The target is a PqqD family protein from Brevundimonas.

Target sequence: MNVSETFVADPEVVASEVDGGAALLDLRSSQYYGLNPVGAFVWDQIQTPKTLDALASAVADAFDVGVSDCRADIARLLEDFASAGVVQRHA

Starting minibinder sequence: QNVSDSFFFPINSYPLIIKILLAIIEKLNYDLEQERDEERRRKIRRKIRIGAEILSEAKENLGSDDESSFEEFLEKFKDFILELLKQ

Every structure here is computed rather than measured, as is every verdict on whether an edit helps, harms or preserves binding.

Q: What happens when the starting binder takes Phe9 to Thr in its strand and Leu85 to Tyr in its third helix?

A: The pair is predicted to diminish binding. Neither the start nor the variant has a reliable placement on the target, so contacts cannot explain the difference. The start remains the working design.

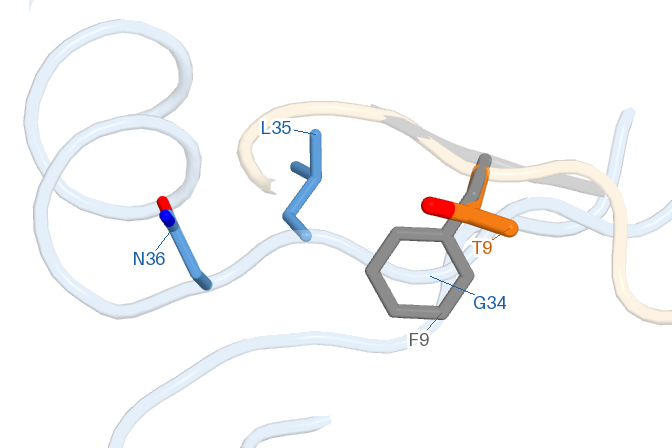
Binder Phe9 to Thr near target Gly34, Leu35 and Asn36, with the old side chain gray, the new one orange and target residues blue. Throughout, dashed lines are the polar contacts of just the one model drawn; the description keeps to bonds found in a majority of the models.

Q: How about Phe9 to Asp and Leu85 to Ile at the same binder positions?

A: This variant underperforms in silico. Asp replaces an aromatic ring with a negative charge and Ile branches closer to the backbone than Leu, but the placement is still too uncertain to implicate either. Both are discarded.

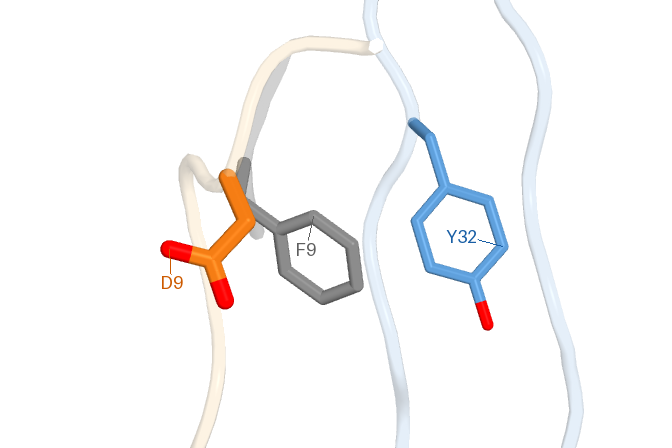
Binder Phe9 to Asp near target Tyr32, with the old binder superimposed on the new pose.

Q: What follows from the binder edits Ile11 to Thr, in a loop, and Ala23 to Tyr, in the first helix?

A: Predicted affinity decreases. One site becomes more polar and the other much bulkier, yet there is again no dependable interface to interpret. The working design stays as it is.

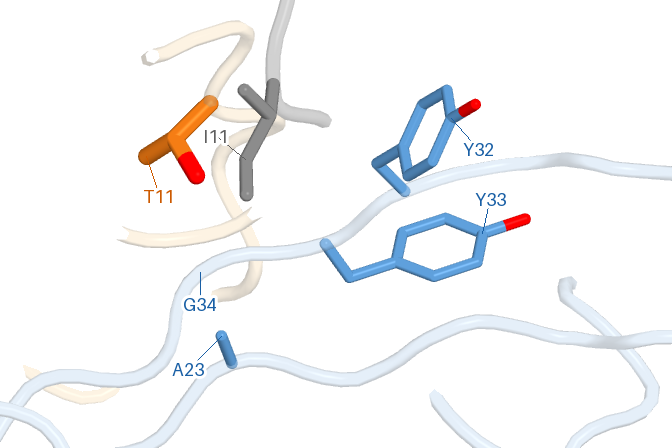
Binder Ile11 to Thr beside target Ala23, Tyr32, Tyr33 and Gly34.

Q: Suppose the binder takes Phe7 to Pro, just before its strand, and Phe9 to Tyr?

A: The result is a predicted gain, and a well-defined pose emerges. Pro7 rests against target Leu77 and makes a backbone-to-backbone hydrogen bond with target Asn36. Tyr9 pairs its backbone with target Gly34 and lies against Gly34 and Leu35.

This is how one strand joins the edge of another. Proline may preorganize the approach while tyrosine preserves a broad ring, though their contributions cannot be separated. This variant becomes the working design.

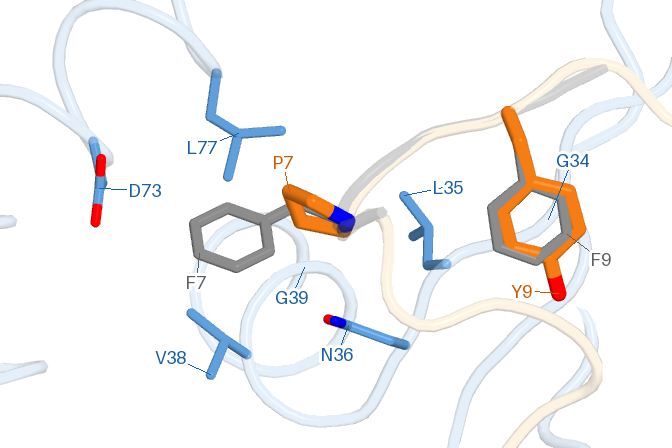
Binder Phe7 to Pro and Phe9 to Tyr with target Gly34, Leu35, Asn36 and Leu77 among the surrounding residues.

Q: How does this stretch of the binder respond to Asp5 to Tyr, Phe8 to Glu and Tyr9 to Asn?

A: There is a large predicted loss, and the pose becomes uncertain. Asp5 had a hydrogen bond to target Asn36, Tyr9 paired with the target strand, and Phe8 sat among target Tyr33, Leu35, Leu77, Asp80, Phe81 and Ala84. A carboxylate should suit that largely hydrophobic pocket poorly, although any of the edits could contribute. None is kept.

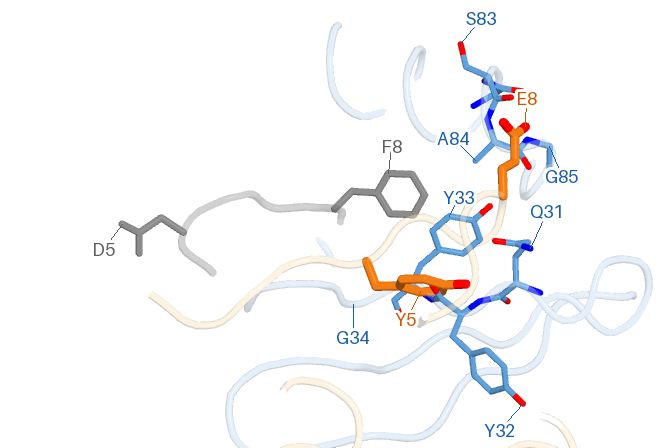
Binder Phe8 to Glu and Asp5 to Tyr near target Gln31 to Gly34 and Ala82 to Gly85, with the variant superimposed on the earlier pose.

Q: What about binder Tyr9 to Ala, together with Lys78 to Asn in the third helix?

A: These edits are predicted to weaken binding and leave no trustworthy pose. Alanine can still form backbone hydrogen bonds but lacks the ring that covered target Gly34 and Leu35. Asparagine has less reach than Lys78, which hydrogen-bonded with target Ser30 and Tyr32. Either shortening could matter, and both are dropped.

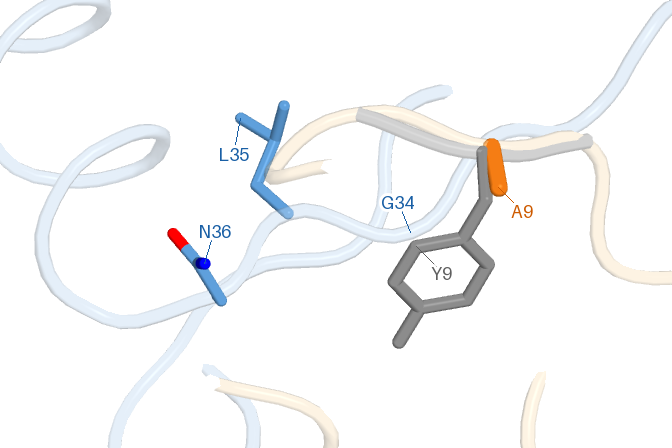
Binder Tyr9 to Ala beside target Gly34, Leu35 and Asn36.

Q: What comes of Ile24 to Tyr in the binder's first helix and Leu74 to Lys in its third?

A: Predicted affinity increases substantially. Ile24 only grazed target Val18, whereas Tyr24 spreads over target Ser16, Glu17, Val18 and Ala23 and hydrogen-bonds to the backbones of Ser16 and Ala23. A ring tipped with a hydroxyl seems well suited to this partly polar surface.

Lys74 keeps leucine's contact with target Tyr32, but its hydrogen bond goes to the backbone of target Ser30 instead of Tyr32. Elsewhere, binder Leu82 gains target Leu25 and binder Leu85 loses target Val14. Both edits enter the working design.

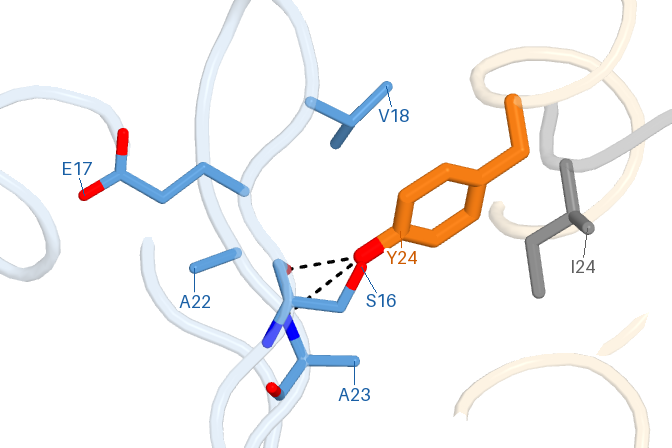
Binder Ile24 to Tyr with target Ser16, Glu17, Val18, Ala22 and Ala23.

Q: How does the binder fare with Pro7 to Ile and, in the third helix, Ile81 to Leu?

A: It underperforms the working design in silico. Ile7 retains the backbone bond to target Asn36 and the contact with target Leu77, while Leu81 trades target Leu25 for Tyr32. Some contacts even appear elsewhere, so the interface offers no clear explanation. Losing proline's rigidity is one possibility. Neither edit is carried forward.

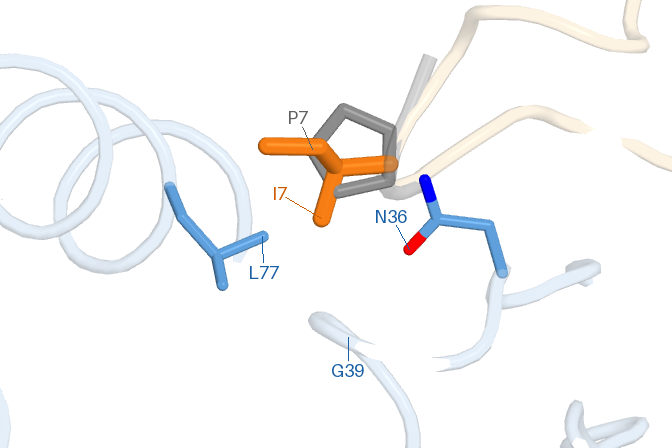
Binder Pro7 to Ile near target Asn36, Gly39 and Leu77.

Q: What if binder Tyr24 returns to Ile while Phe77, in the third helix, goes to Met?

A: Binding is predicted to weaken sharply. Ile24 makes no lasting target contact, forfeiting tyrosine's packing and hydrogen bonds. Met77 settles against target Tyr32, which Phe77 only brushed, but the pose shifts, separating binder Lys78 from target Tyr32 and binder Leu82 from target Leu25. This supports a role for Tyr24 without isolating it. The working design stands.

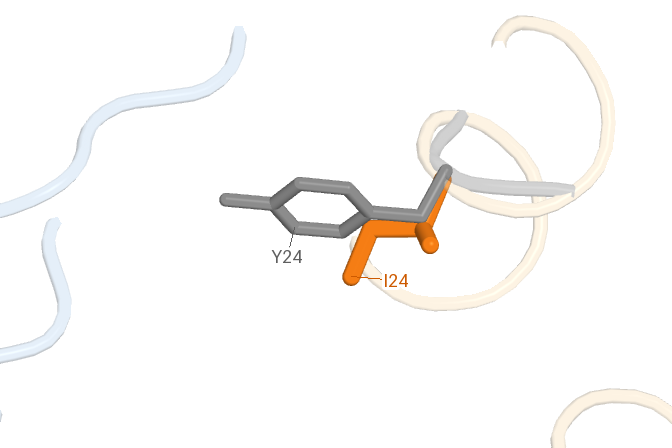
Binder Tyr24 to Ile, with the old binder superimposed on the new pose and no target residue near enough to draw.

Q: What is the effect of Lys78 to Asn and Leu82 to Met, a turn apart in the binder's third helix?

A: The predicted loss is large. Lys78 lay against target Leu27 and Tyr32, whereas Asn78 offers only a hydrogen bond to the backbone of target Ser30. Met82 keeps target Leu25 and adds Leu27, but binder Ile81 loses Leu25 and binder Tyr24 loses its bond to the target Ser16 backbone. Lysine's long hydrocarbon stem may matter here as a packing surface. The variant is set aside.

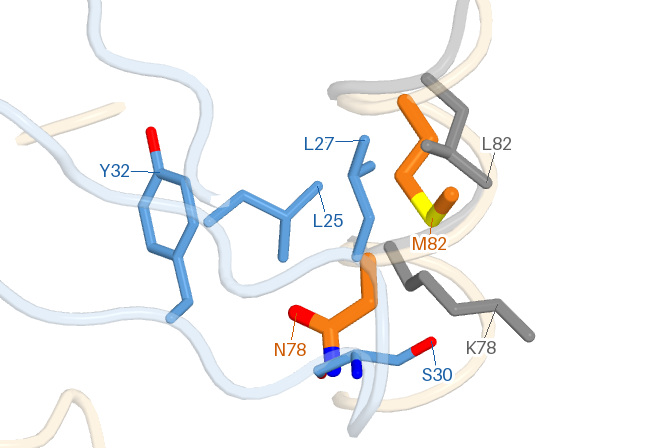
Binder Lys78 to Asn and Leu82 to Met near target Leu25, Leu27, Ser30 and Tyr32, with the old binder superimposed on the new pose.

Q: Now consider Ile17 to Phe in the binder's first helix, with Ile81 to Val and Leu82 to Glu. What happens?

A: Together they are predicted to boost binding greatly. Phe17 reaches target Tyr32, where Ile17 had no persistent contact. Val81 keeps target Leu25 and also meets Tyr32, and position 82 switches from target Leu25 to Leu27.

Binder Glu71 and Lys74 gain hydrogen bonds to target Gln31, and binder Lys27 meets target Glu17, although Tyr24 loses its bond to the target Ser16 backbone and Lys78 leaves Tyr32. The helices may simply be better seated as a group. All three edits join the working design.

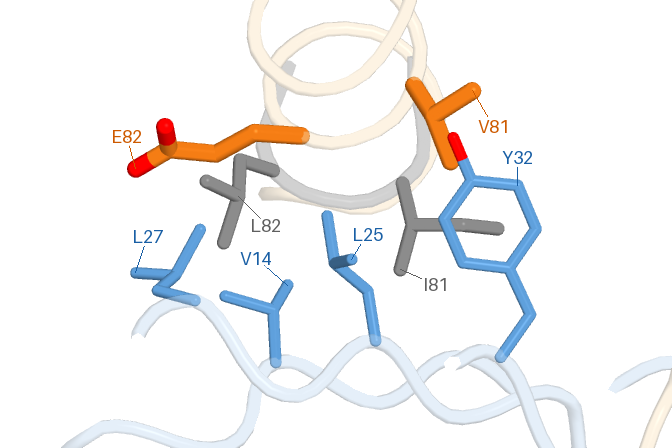
Binder Ile81 to Val and Leu82 to Glu near target Val14, Leu25, Leu27 and Tyr32, with the old binder superimposed on the new pose.

Q: What does the binder make of Glu35 to Ser, in a loop, and Glu82 back to Leu?

A: Predicted affinity decreases steeply. Position 35 has no stable target contact either way, and Leu82 touches target Leu27 just as Glu82 did, so the direct contacts explain little. Farther off, some contacts form, but binder Pro10 loses target Tyr33, and binder Tyr24 loses target Val18 and a hydrogen bond to Ser16. Both glutamates stay.

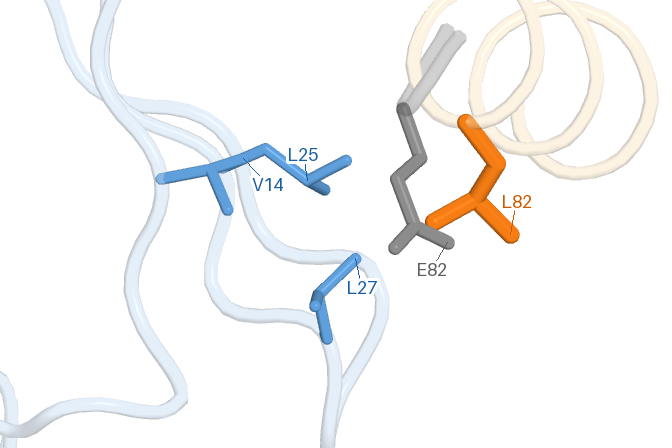
Binder Glu82 to Leu beside target Val14, Leu25 and Leu27.

Q: And binder Phe8 to Ile with Glu82 to Arg?

A: This variant underperforms badly in silico. Ile8 still touches target Tyr33, Leu35 and Phe81 but no longer reaches Leu77, Asp80 or Ala84, suggesting an underfilled pocket. Arg82 only skims target Leu27. A new salt bridge between binder Lys19 and target Asp19 comes alongside other losses, including binder Glu71's bond to target Gln31. The working design is unchanged.

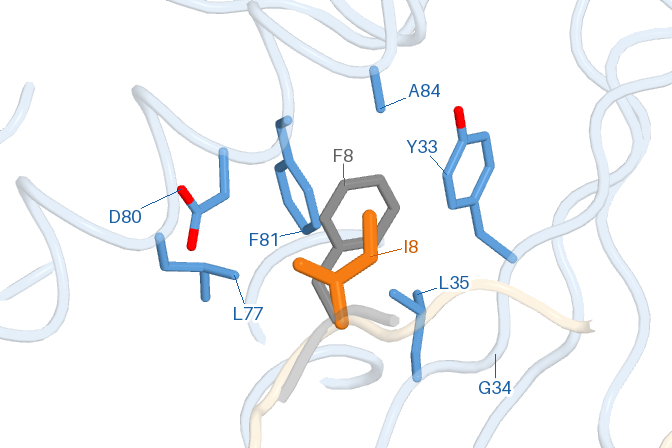
Binder Phe8 to Ile among target Tyr33, Gly34, Leu35, Leu77, Asp80, Phe81 and Ala84.

Q: Where do Ser6 to Leu, in the loop before the binder's strand, and Glu82 to Phe lead?

A: They are predicted to strengthen binding. Phe82 keeps target Leu27 and extends to Val14. Leu6 gives up serine's hydrogen bond to target Asn36 and only brushes Leu35 and Asn36, while binder Ile11 loses target Gly34. Phe82 is the likelier contributor, perhaps through the ring's reach, since the earlier Leu82 variant suggests hydrophobicity alone is not enough. The working design adopts both edits.

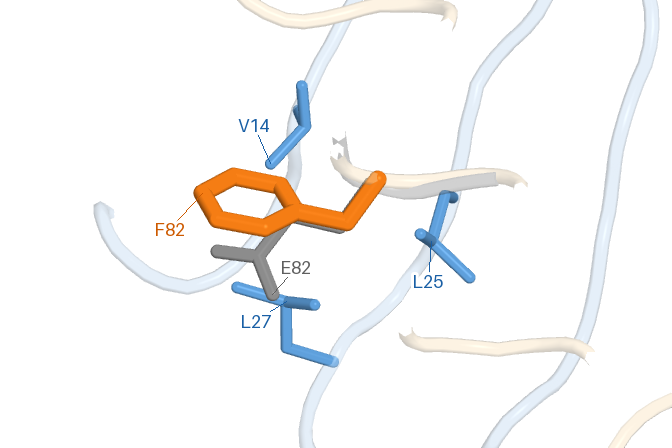
Binder Glu82 to Phe beside target Val14, Leu25 and Leu27.

Q: What results from binder Phe8 to Trp, Tyr24 to Asn and Lys78 to Val?

A: A large predicted loss follows, and the binder can no longer be placed reliably. Tryptophan may crowd the pocket Phe8 occupied. Asparagine lacks the ring that covered target Ser16 and Val18, and valine cannot reproduce Lys78's hydrogen bonds to target Leu27 and Ser30. With all these sites disturbed at once, the cause stays open, and no edit is kept.

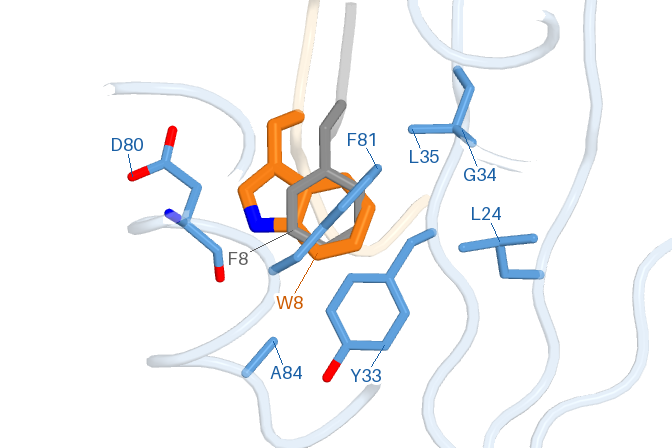
Binder Phe8 to Trp amid target Leu24, Tyr33, Gly34, Leu35, Asp80, Phe81 and Ala84.

Q: How do binder Phe8 to Leu, Ala23 to Gln and, in the third helix, Glu75 to Gln compare?

A: They are predicted to diminish binding considerably. Leu8 stays in the pocket but loses target Leu77 and Ala84. Gln23 improves on alanine's glancing contacts, lying against target Val18 and bonding to the Asp19 backbone. Gln75, however, loses glutamate's hydrogen bond to target Ser30, and binder Glu71 and Lys74 let go of target Gln31. A looser pocket and a thinner polar network may both contribute. The working design holds.

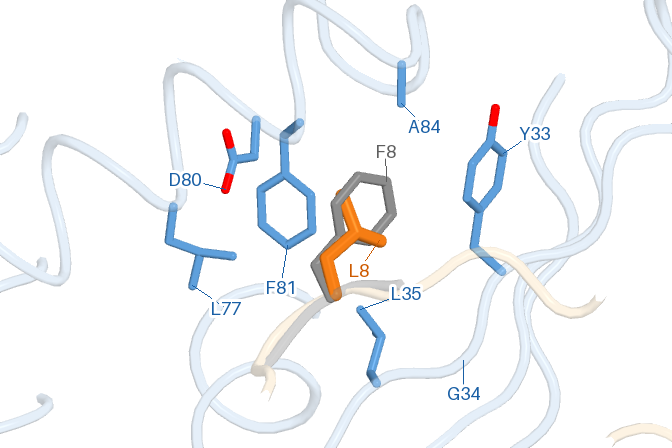
Binder Phe8 to Leu among target Tyr33, Gly34, Leu35, Leu77, Asp80, Phe81 and Ala84.

Q: What happens with binder Phe17 to Leu and Leu85 to Pro?

A: Predicted affinity decreases markedly. Leu17 fails to maintain the contact with target Tyr32, and Pro85 loses leucine's contact with target Ser16. Proline also lacks the amide hydrogen that a helix uses, so it may distort this helix's end. Despite some new contacts, binder Tyr24 separates from target Ser16 and binder Glu71 loses its bond to target Gln31. Neither edit is retained.

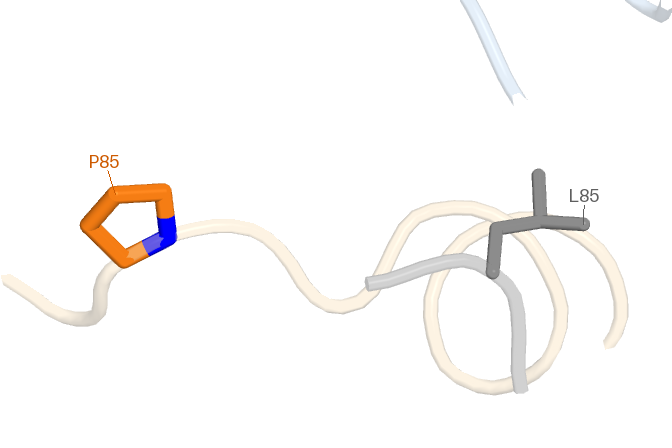
Binder Leu85 to Pro, with the old binder superimposed on the new pose and no target residue near enough to draw.

The best design overall is the working design reached with Ser6 to Leu and Glu82 to Phe, which also carries Pro7, Tyr9, Phe17, Tyr24, Lys74 and Val81. It far outperforms the start in silico and has a confidently modelled interface.

Final sequence: QNVSDLPFYPINSYPLFIKILLAYIEKLNYDLEQERDEERRRKIRRKIRIGAEILSEAKENLGSDDESSFEEFKEKFKDFVFELLKQ

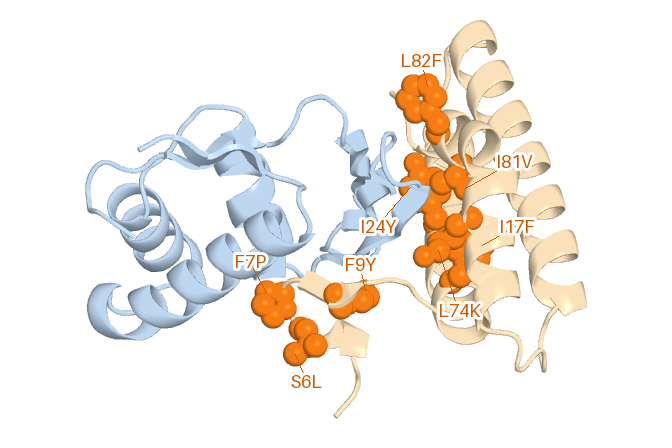
The final complex, with the target pale blue, the binder pale orange and side chains that differ from the start as orange spheres.

The predictions favor a binder strand paired along the target's edge, with Pro7, Tyr9 and Ile11 making backbone hydrogen bonds to target Asn36, Gly34 and Tyr32. Binder Phe8 fills the neighboring hydrophobic pocket, and every variant replacing it did worse, though always with other edits.

On the binder's first helix, they favor aromatic side chains: Phe17 against target Tyr32, and Tyr24 packing and hydrogen bonding around target Ser16. On the third helix, they favor polar Glu71, Lys74, Glu75 and Lys78 around target Ser30 and Gln31, with the lysines long enough to pack as well. Beyond these, nonpolar Val81, Phe82 and Leu85 cover target Leu25, Val14, Leu27 and Ser16.

They argue against changing the size or charge of binder position 8, removing the rings at 9, 17 or 24, shortening Lys78, or putting proline at 85.